Client: The target is the putative HTH-type transcriptional regulator YgaV from Desulfuromonadia.

Target sequence: MTVEMPNEAVFRQQALILRILGHPVRLRIVAGLSGRCSCVKEIWECLGLPQAVVSQHLKVMKDNGILEARRDGTRVCYSLRNPQLAEMVKLLPLDR

Starting antibody Fv, with heavy (HC) and light (LC) chains each numbered sequentially: VH: QVKLVESGGGVVQPGRSLRLSCEASGFTFSFKEMHWVRQAPGKGLEWVAVIMWNGRIKYYADSVKGRFTISRDNSKNTVFMQMDSLRAEDTAVYYCHRMDWVGGEMDTYWGQGTLVTVSS VL: DIQMTQSPSTLSASVGDRVTITCRASQSVYDFLAWYQQKAGKAPKLLIYKASNLQSGVPSRFSGSGSETDFTLTISSLQPDDVATYYCQQYKNPAETFGQGTKVEIK

Computed backbone of the complex, before any changes:
């Protein structure tokens, strides 16, 4: 039997989102995405990383509700599900 | 606050070149795509070019492809557009532009524009 | 590039009329569509983003609807201050293409 804190499920979910964003590649993806959909090729070319590496990060972010994927012809494109995450990341001193 | 300032416009003859600059401040420039949009006198808005945040990925409107080159210098927070082989139909006010999330909603930023006139 | 086609090119209506402007994309842009208002000699002003979200400070008589390829901007009761040219713009792709514009006039 455990004592449940108020709003424990909400805090657990938000903590998971922050843990997922606690990776250099995933931070760069959130910082670089605008309000539009970005194709996988654009993302890994902008990052300068192999497609397989970027695809794994995108999958982790999608599976955890940070990104949503949409088919655009034969390509997959990603956008932020919650624009609040982009605003949060902008508070970080990433250009210093 | 976000500020975009364009410069480099002027009057030139067809076939000549101009270089436009857009100096940016008030945001994390290195992580944002930046656009040029133009508007000919009495005409509509026409998207011209975009440069992605690492400076290597660029897209151009068909009307300028092969003649215009967009570039950026992230150390100076500046976007450039080199316009070669200018034509009369390139006459327009050129805007530096971007969209982003601000305060939970989308917003857009435009410079004041710089006029390019191409005439004989 | 994604082609954006607006209709009509010019629209005349009386004060208080319901005005409808349509925009069609040559391929799906999902809901990554914006509407702008531009008055003579001024930079464009964002009215609506993500097809239907009203920007802060924009009068509630403006609304947007649609998704995928077909979009509509509606002014429920046209006012004199609404005389302007209106543009749709897709921002799904980095090539943020615009419609050709709709000039709205008062009769």
């Amino acid at each position: 039997m455990t004592v449940e804190m108020p709003n424990e499920a909400v805090f657990r979910q938000q903590a998971l989102i922050l843990r997922i964003l606690g990776h250099p590649v995933r931070l760069r993806i959130v910082a670089g995405l605008s309000g539009r959909c970005s194709c996988v090729k654009e993302i890994w070319e902008c990052l300068g990383l192999p497609q397989a590496v970027v695809s794994q990060h995108l999958k982790v972010m999608k599976d955890n509700g940070i990104l949503e994927a949409r088919r655009d012809g034969t390509r997959v494109c990603y956008s932020l599900r919650n624009p609040q995450l982009a605003e949060m990341v902008k508070l970080l001193p990433l250009d210093r | 606050q976000v500020k975009l300032v364009e410069s480099g416009g002027g009057v030139v003859q067809p076939g000549r070149s101009l270089r436009l600059s857009c100096e940016a401040s008030g945001f994390t420039f290195s992580f944002k795509e930046m656009h040029w949009v133009r508007q000919a006198p009495g005409k509509g808005l026409e998207w011209v070019a975009v440069i992605m945040w690492n400076g290597r990925i660029k897209y151009y409107a068909d009307s300028v492809k092969g003649r215009f080159t967009i570039s950026r210098d992230n150390s100076k927070n500046t976007v450039f557009m080199q316009m070669d082989s200018l034509r009369a139909e390139d006459t327009a006010v050129y805007y530096c532009h971007r969209m982003d999330w601000v305060g939970g909603e989308m917003d857009t930023y435009w410079g004041q524009g710089t006029l390019v006139t191409v005439s004989s | 590039d994604i082609q954006m086609t607006q209709s009509p090119s010019t629209l005349s209506a009386s004060v208080g009329d319901r005005v409808t402007i349509t925009c069609r994309a040559s391929q799906s842009v999902y809901d990554f569509l914006a509407w702008y208002q531009q008055k003579a000699g001024k930079a464009p002003k964002l009215l609506i983003y993500k097809a239907s979200n009203l920007q802060s400070g924009v009068p509630s008589r403006f609304s947007g609807s649609g998704s995928e390829t077909d979009f509509t901007l509606t002014i429920s009761s046209l006012q004199p201050d609404d005389v302007a040219t209106y543009y749709c713009q897709q921002y799904k792709n980095p090539a943020e293409t615009f419609g050709q514009g709709t000039k709205v006039e008062i009769k």

Consultant: All structures and binding outcomes here are computed predictions, not laboratory measurements.

Client: What does HC F31Y/N54I/G103S do? F31 touches target A31 and L94, N54 hydrogen-bonds to target C46's backbone, and G103's backbone bonds to target E87.

Consultant: Predicted binding is about unchanged, so the start remains the running best. Y31 hydrogen-bonds to L94's backbone, I54 only grazes target R28, and S103 keeps the E87 bond. One gained bond may offset one lost.

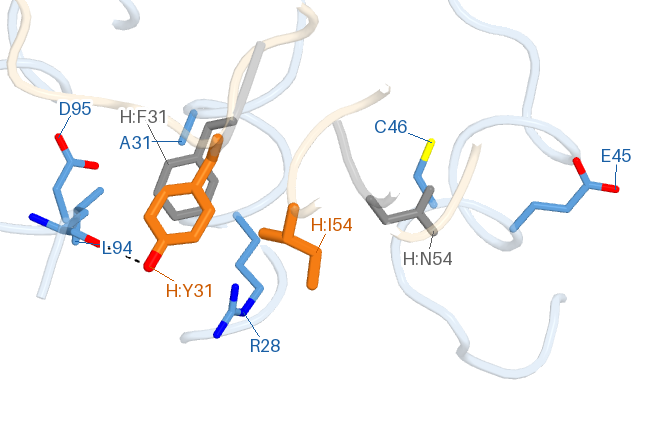
HC F31Y/N54I near target A31, C46 and L94, with old side chains gray, new ones orange and target residues blue. The close-ups each come from a single predicted structure, whose polar contacts are dashed; the text counts only contacts that most of the models share.

Client: And HC F31I with LC K92L? K92 makes a salt bridge to target D72 and a backbone bond with target C37.

Consultant: This mutant is expected to be a weaker binder. It finds no reliable placement, so contacts cannot tell us whether losing the ring or the charge matters more.

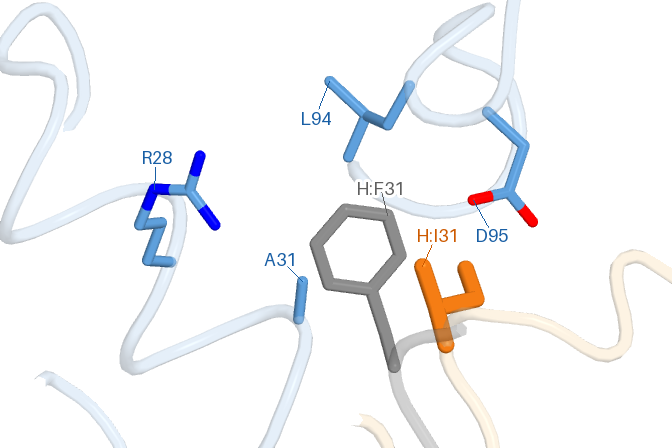
HC F31I, overlaid on the earlier pose, near target A31 and L94.

Client: What about LC D31M/P94Q? D31 forms a salt bridge with target R70, and P94 rests against target R36.

Consultant: The pair is predicted to weaken binding, and its position on the target is uncertain. Methionine cannot make that salt bridge, but either swap could be responsible.

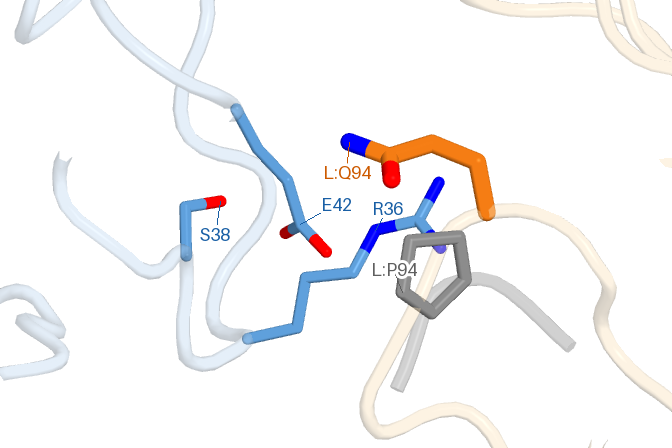
LC P94Q near target R36 and E42.

Client: Next is HC T28Y/N54F/G104H. T28 touches target D95, N54 bonds to target C46, and G104's backbone bonds to target E87.

Consultant: These swaps are predicted to strengthen binding, giving a new running best. Y28 lies along the target's C-terminal stretch and hydrogen-bonds to the K90 and L92 backbones. H104 bonds to target Q84, while F54 just brushes C46. The larger side chains probably add useful reach, though none can be credited alone.

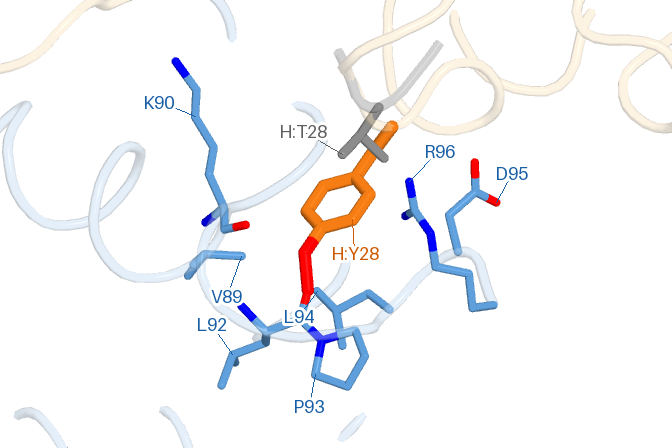
HC T28Y beside target K90, L92, L94 and D95.

Client: On that background, how does HC F31Y with LC P94E fare? F31 now touches target A31, L94 and D95, and P94 still meets target R36.

Consultant: Expected binding stays about level, and neither swap is kept. Y31 hydrogen-bonds to target R28, while E94 sits near the like charge of target E42. A gain and a repulsion may cancel.

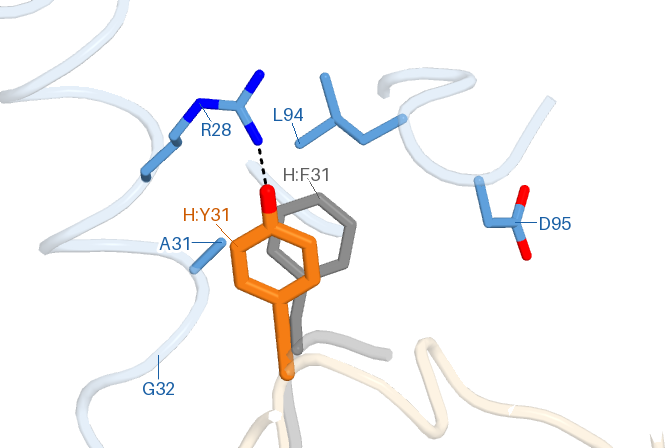
HC F31Y near target R28, A31 and G32.

Client: Consider HC W53D/I57S. In CDR-H2, W53 lies against target G32, C46 and L47, and I57 against target E45.

Consultant: Expect a much weaker binder, with no dependable pose. Both swaps shrink nonpolar side chains, and aspartate brings negative charge toward an already acidic helix, either of which might hurt.

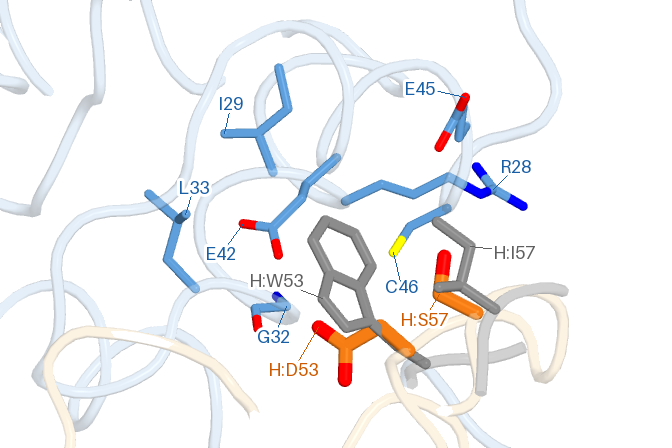
HC W53D/I57S, overlaid on the earlier pose, near target G32, E45 and C46.

Client: And HC D100E/G103N with LC F32N? D100 pairs with target K90, G103 bonds to target E87, and F32 covers target G35, R36 and C37.

Consultant: Together they are predicted to weaken binding sharply. No convincing complex emerges. Losing the ring over that target loop is a plausible cause, but the two CDR-H3 swaps could contribute.

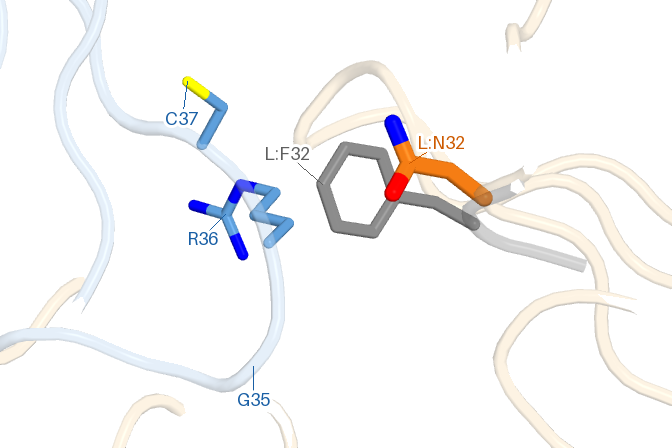
LC F32N, overlaid on the earlier pose, beside target G35, R36 and C37.

Client: What about LC Y30W alone? Y30 lies on target R70 and D72, hydrogen-bonding to D72 and the R71 backbone.

Consultant: It is expected to be a stronger binder and becomes the running best. W30 gives up those bonds but spans target C37, R70 and D72. Broad ring contact seems worth more here, even though HC D100 also loses its bridge to target K90.

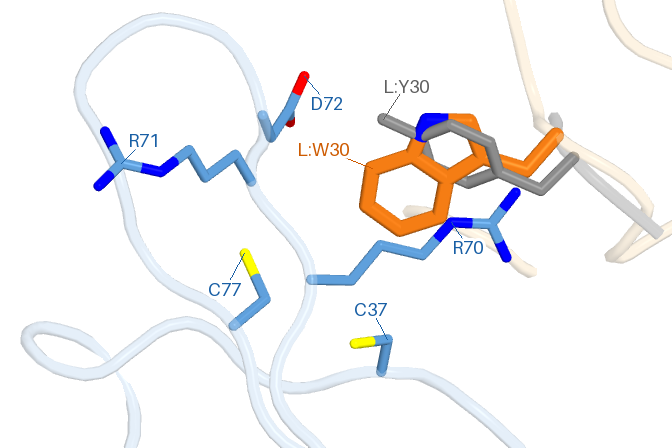
LC Y30W against target C37, R70 and D72.

Client: Then HC W53I? In the running best, W53 hydrogen-bonds to target G32's backbone and touches G32, C46 and L47.

Consultant: This swap is predicted to weaken binding greatly. I53 retains only the C46 contact. Being hydrophobic is apparently insufficient, and isoleucine has no side-chain hydrogen-bond donor to offer G32.

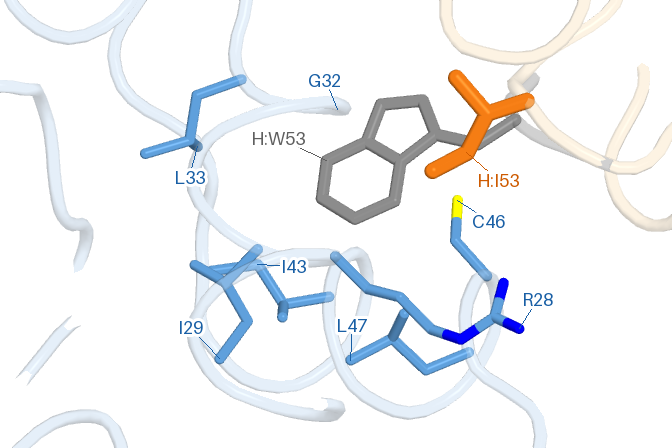
HC W53I near target G32, C46 and L47.

Client: How about HC Y28T/W53E? W53 has those same contacts, and Y28 bonds to the backbones of target V89, K90 and L92.

Consultant: A far weaker binder is expected. T28 hardly reaches the target, and E53 touches G32 and C46 without the hydrogen bond. Charged glutamate cannot donate one, though the lost tyrosine may matter too.

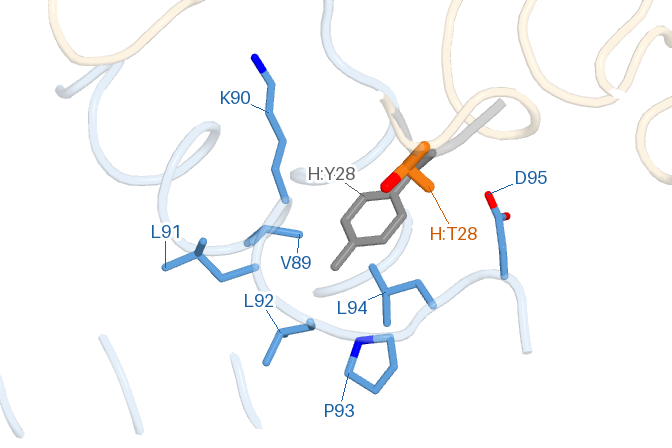
HC Y28T beside target V89, K90 and L92.

Client: And LC E96Y? E96, in CDR-L3, makes only faint contact with target R36.

Consultant: It is predicted to weaken binding severely, leaving no trustworthy pose. That faint contact does not explain so large an effect. Perhaps R36 needs the nearby negative charge, or the ring crowds the site.

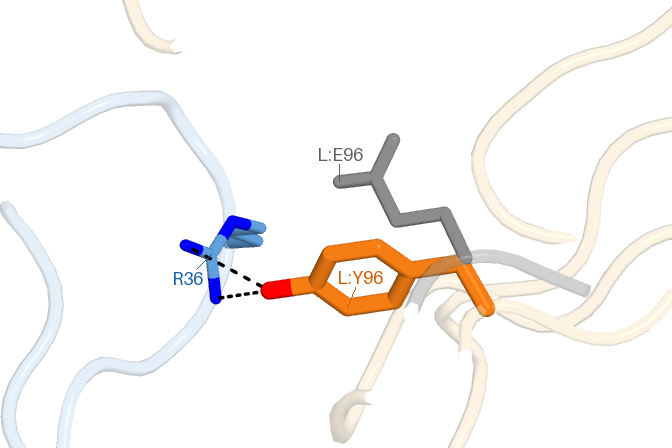
LC E96Y near target R36.

Client: What does HC W53Q do, given the tryptophan's bond to target G32 and its contact with C46 and L47?

Consultant: Binding is predicted to hold roughly steady, so W53 stays. Q53 touches C46 and preserves the G32 backbone bond. Glutamine and tryptophan both carry a side-chain NH, unlike isoleucine, aspartate and glutamate, suggesting that a donor matters more than bulk.

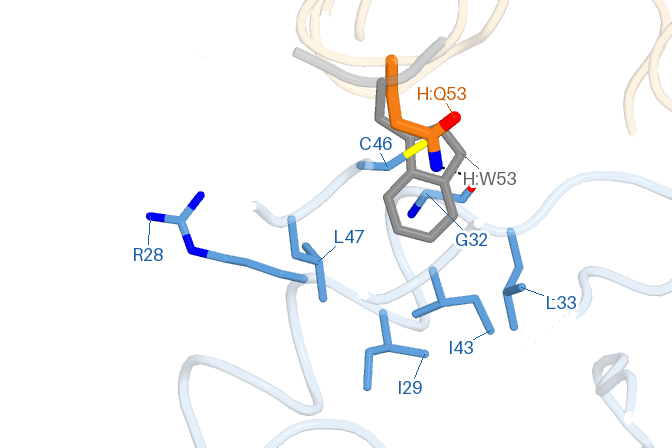
HC W53Q near target G32 and C46.

Client: Take HC F29K with LC P94Y. F29 has no consistent target contact, and P94 touches target R36.

Consultant: This mutant is expected to be a much weaker binder. Y94 keeps R36 and bonds to target G32's backbone, but K29 skims target K90, and HC Y28 loses its bonds to target K90 and L92. Lysine near lysine might unsettle that region, although the swaps cannot be separated.

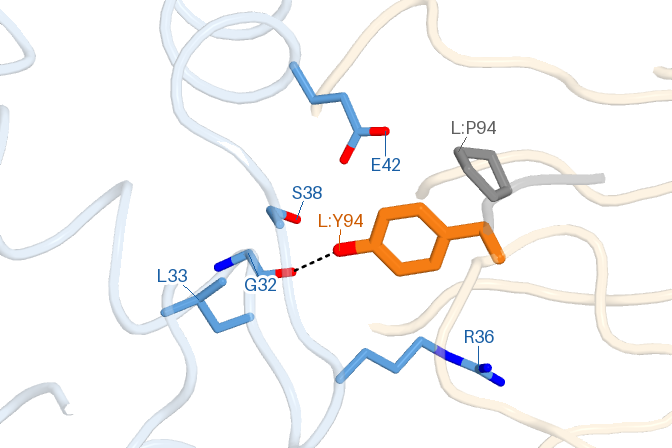
LC P94Y near target G32 and R36.

Client: And HC E33D/V102K? E33 forms a salt bridge with target R36, while V102 only brushes target E87 and K90.

Consultant: Little change in binding is predicted, and the running best stands. D33 keeps the bridge, and K102 remains peripheral. The shorter acid apparently still serves R36.

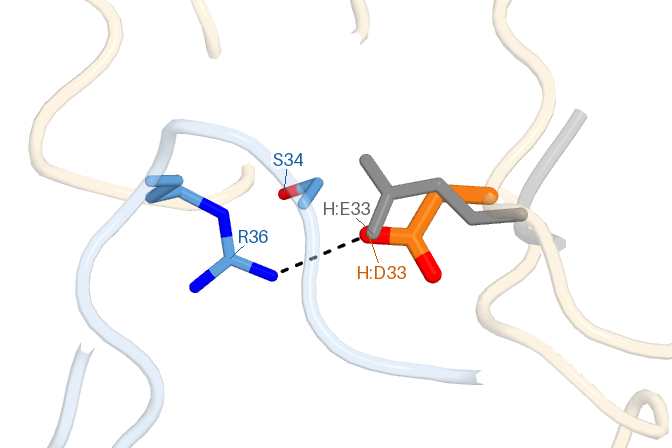
HC E33D near target S34 and R36.

Client: What about HC F29Q/I57K? F29 still lacks a regular partner, and I57 touches target E45.

Consultant: The pair is predicted to strengthen binding greatly and becomes the running best. K57 forms a salt bridge with E45 and touches target C46. Q29 rests against target K90, and its backbone bonds to target D95. HC F54 also gains contact with target R28 and L47. Charge matching probably helps, but neither swap is isolated.

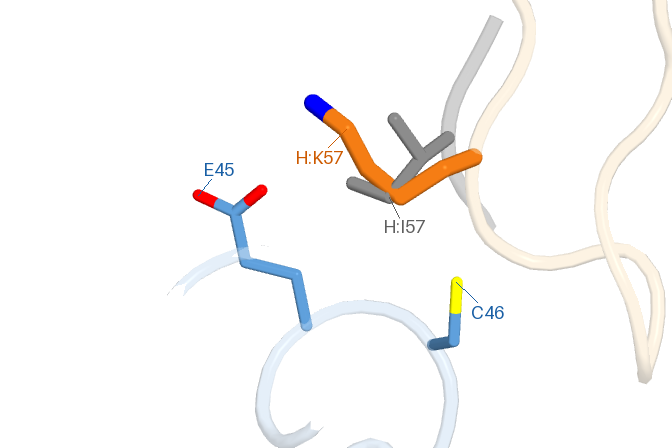
HC I57K beside target E45 and C46.

Client: Which design is best overall?

Consultant: That one, carrying HC T28Y/F29Q/N54F/I57K/G104H and LC Y30W. It is expected to be a much stronger binder than the start.

Its sequence: VH: QVKLVESGGGVVQPGRSLRLSCEASGFYQSFKEMHWVRQAPGKGLEWVAVIMWFGRKKYYADSVKGRFTISRDNSKNTVFMQMDSLRAEDTAVYYCHRMDWVGHEMDTYWGQGTLVTVSS VL: DIQMTQSPSTLSASVGDRVTITCRASQSVWDFLAWYQQKAGKAPKLLIYKASNLQSGVPSRFSGSGSETDFTLTISSLQPDDVATYYCQQYKNPAETFGQGTKVEIK

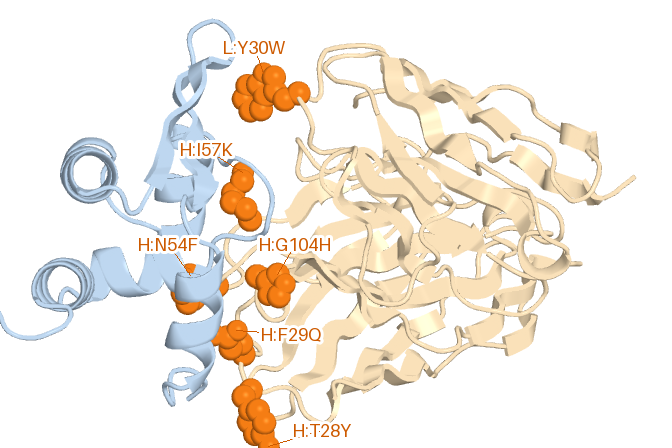
The whole final complex, with the target pale blue, the binder pale orange and side chains that differ from the start as orange spheres.

Client: So what does this target want from a binder?

Consultant: The predictions favor acids at HC 33 and LC 96 around target R36, and aromatic rings at LC 30, 32 and 91 over the G35–C37 loop and neighboring strand. Tryptophan at LC 30 is the one improvement shown by a single swap. At HC 53, they favor a side chain able to donate a hydrogen bond to target G32, either tryptophan or glutamine.

The best design also matches charges, setting HC K57 against target E45, HC D100 against K90, LC D31 against R70 and LC K92 against D72. HC W101 lies on target P83 and A86, while HC Q29, S30 and F31 hold the target's C-terminal stretch. Tyrosine at HC 28 looks useful, though it only changes alongside other swaps.

The clearest things to avoid are HC W53I and LC E96Y. Acids at HC 53, losing the rings at HC 31 or LC 32, and removing the charges at LC 31 or 92 also look risky, but that evidence comes only from combined swaps.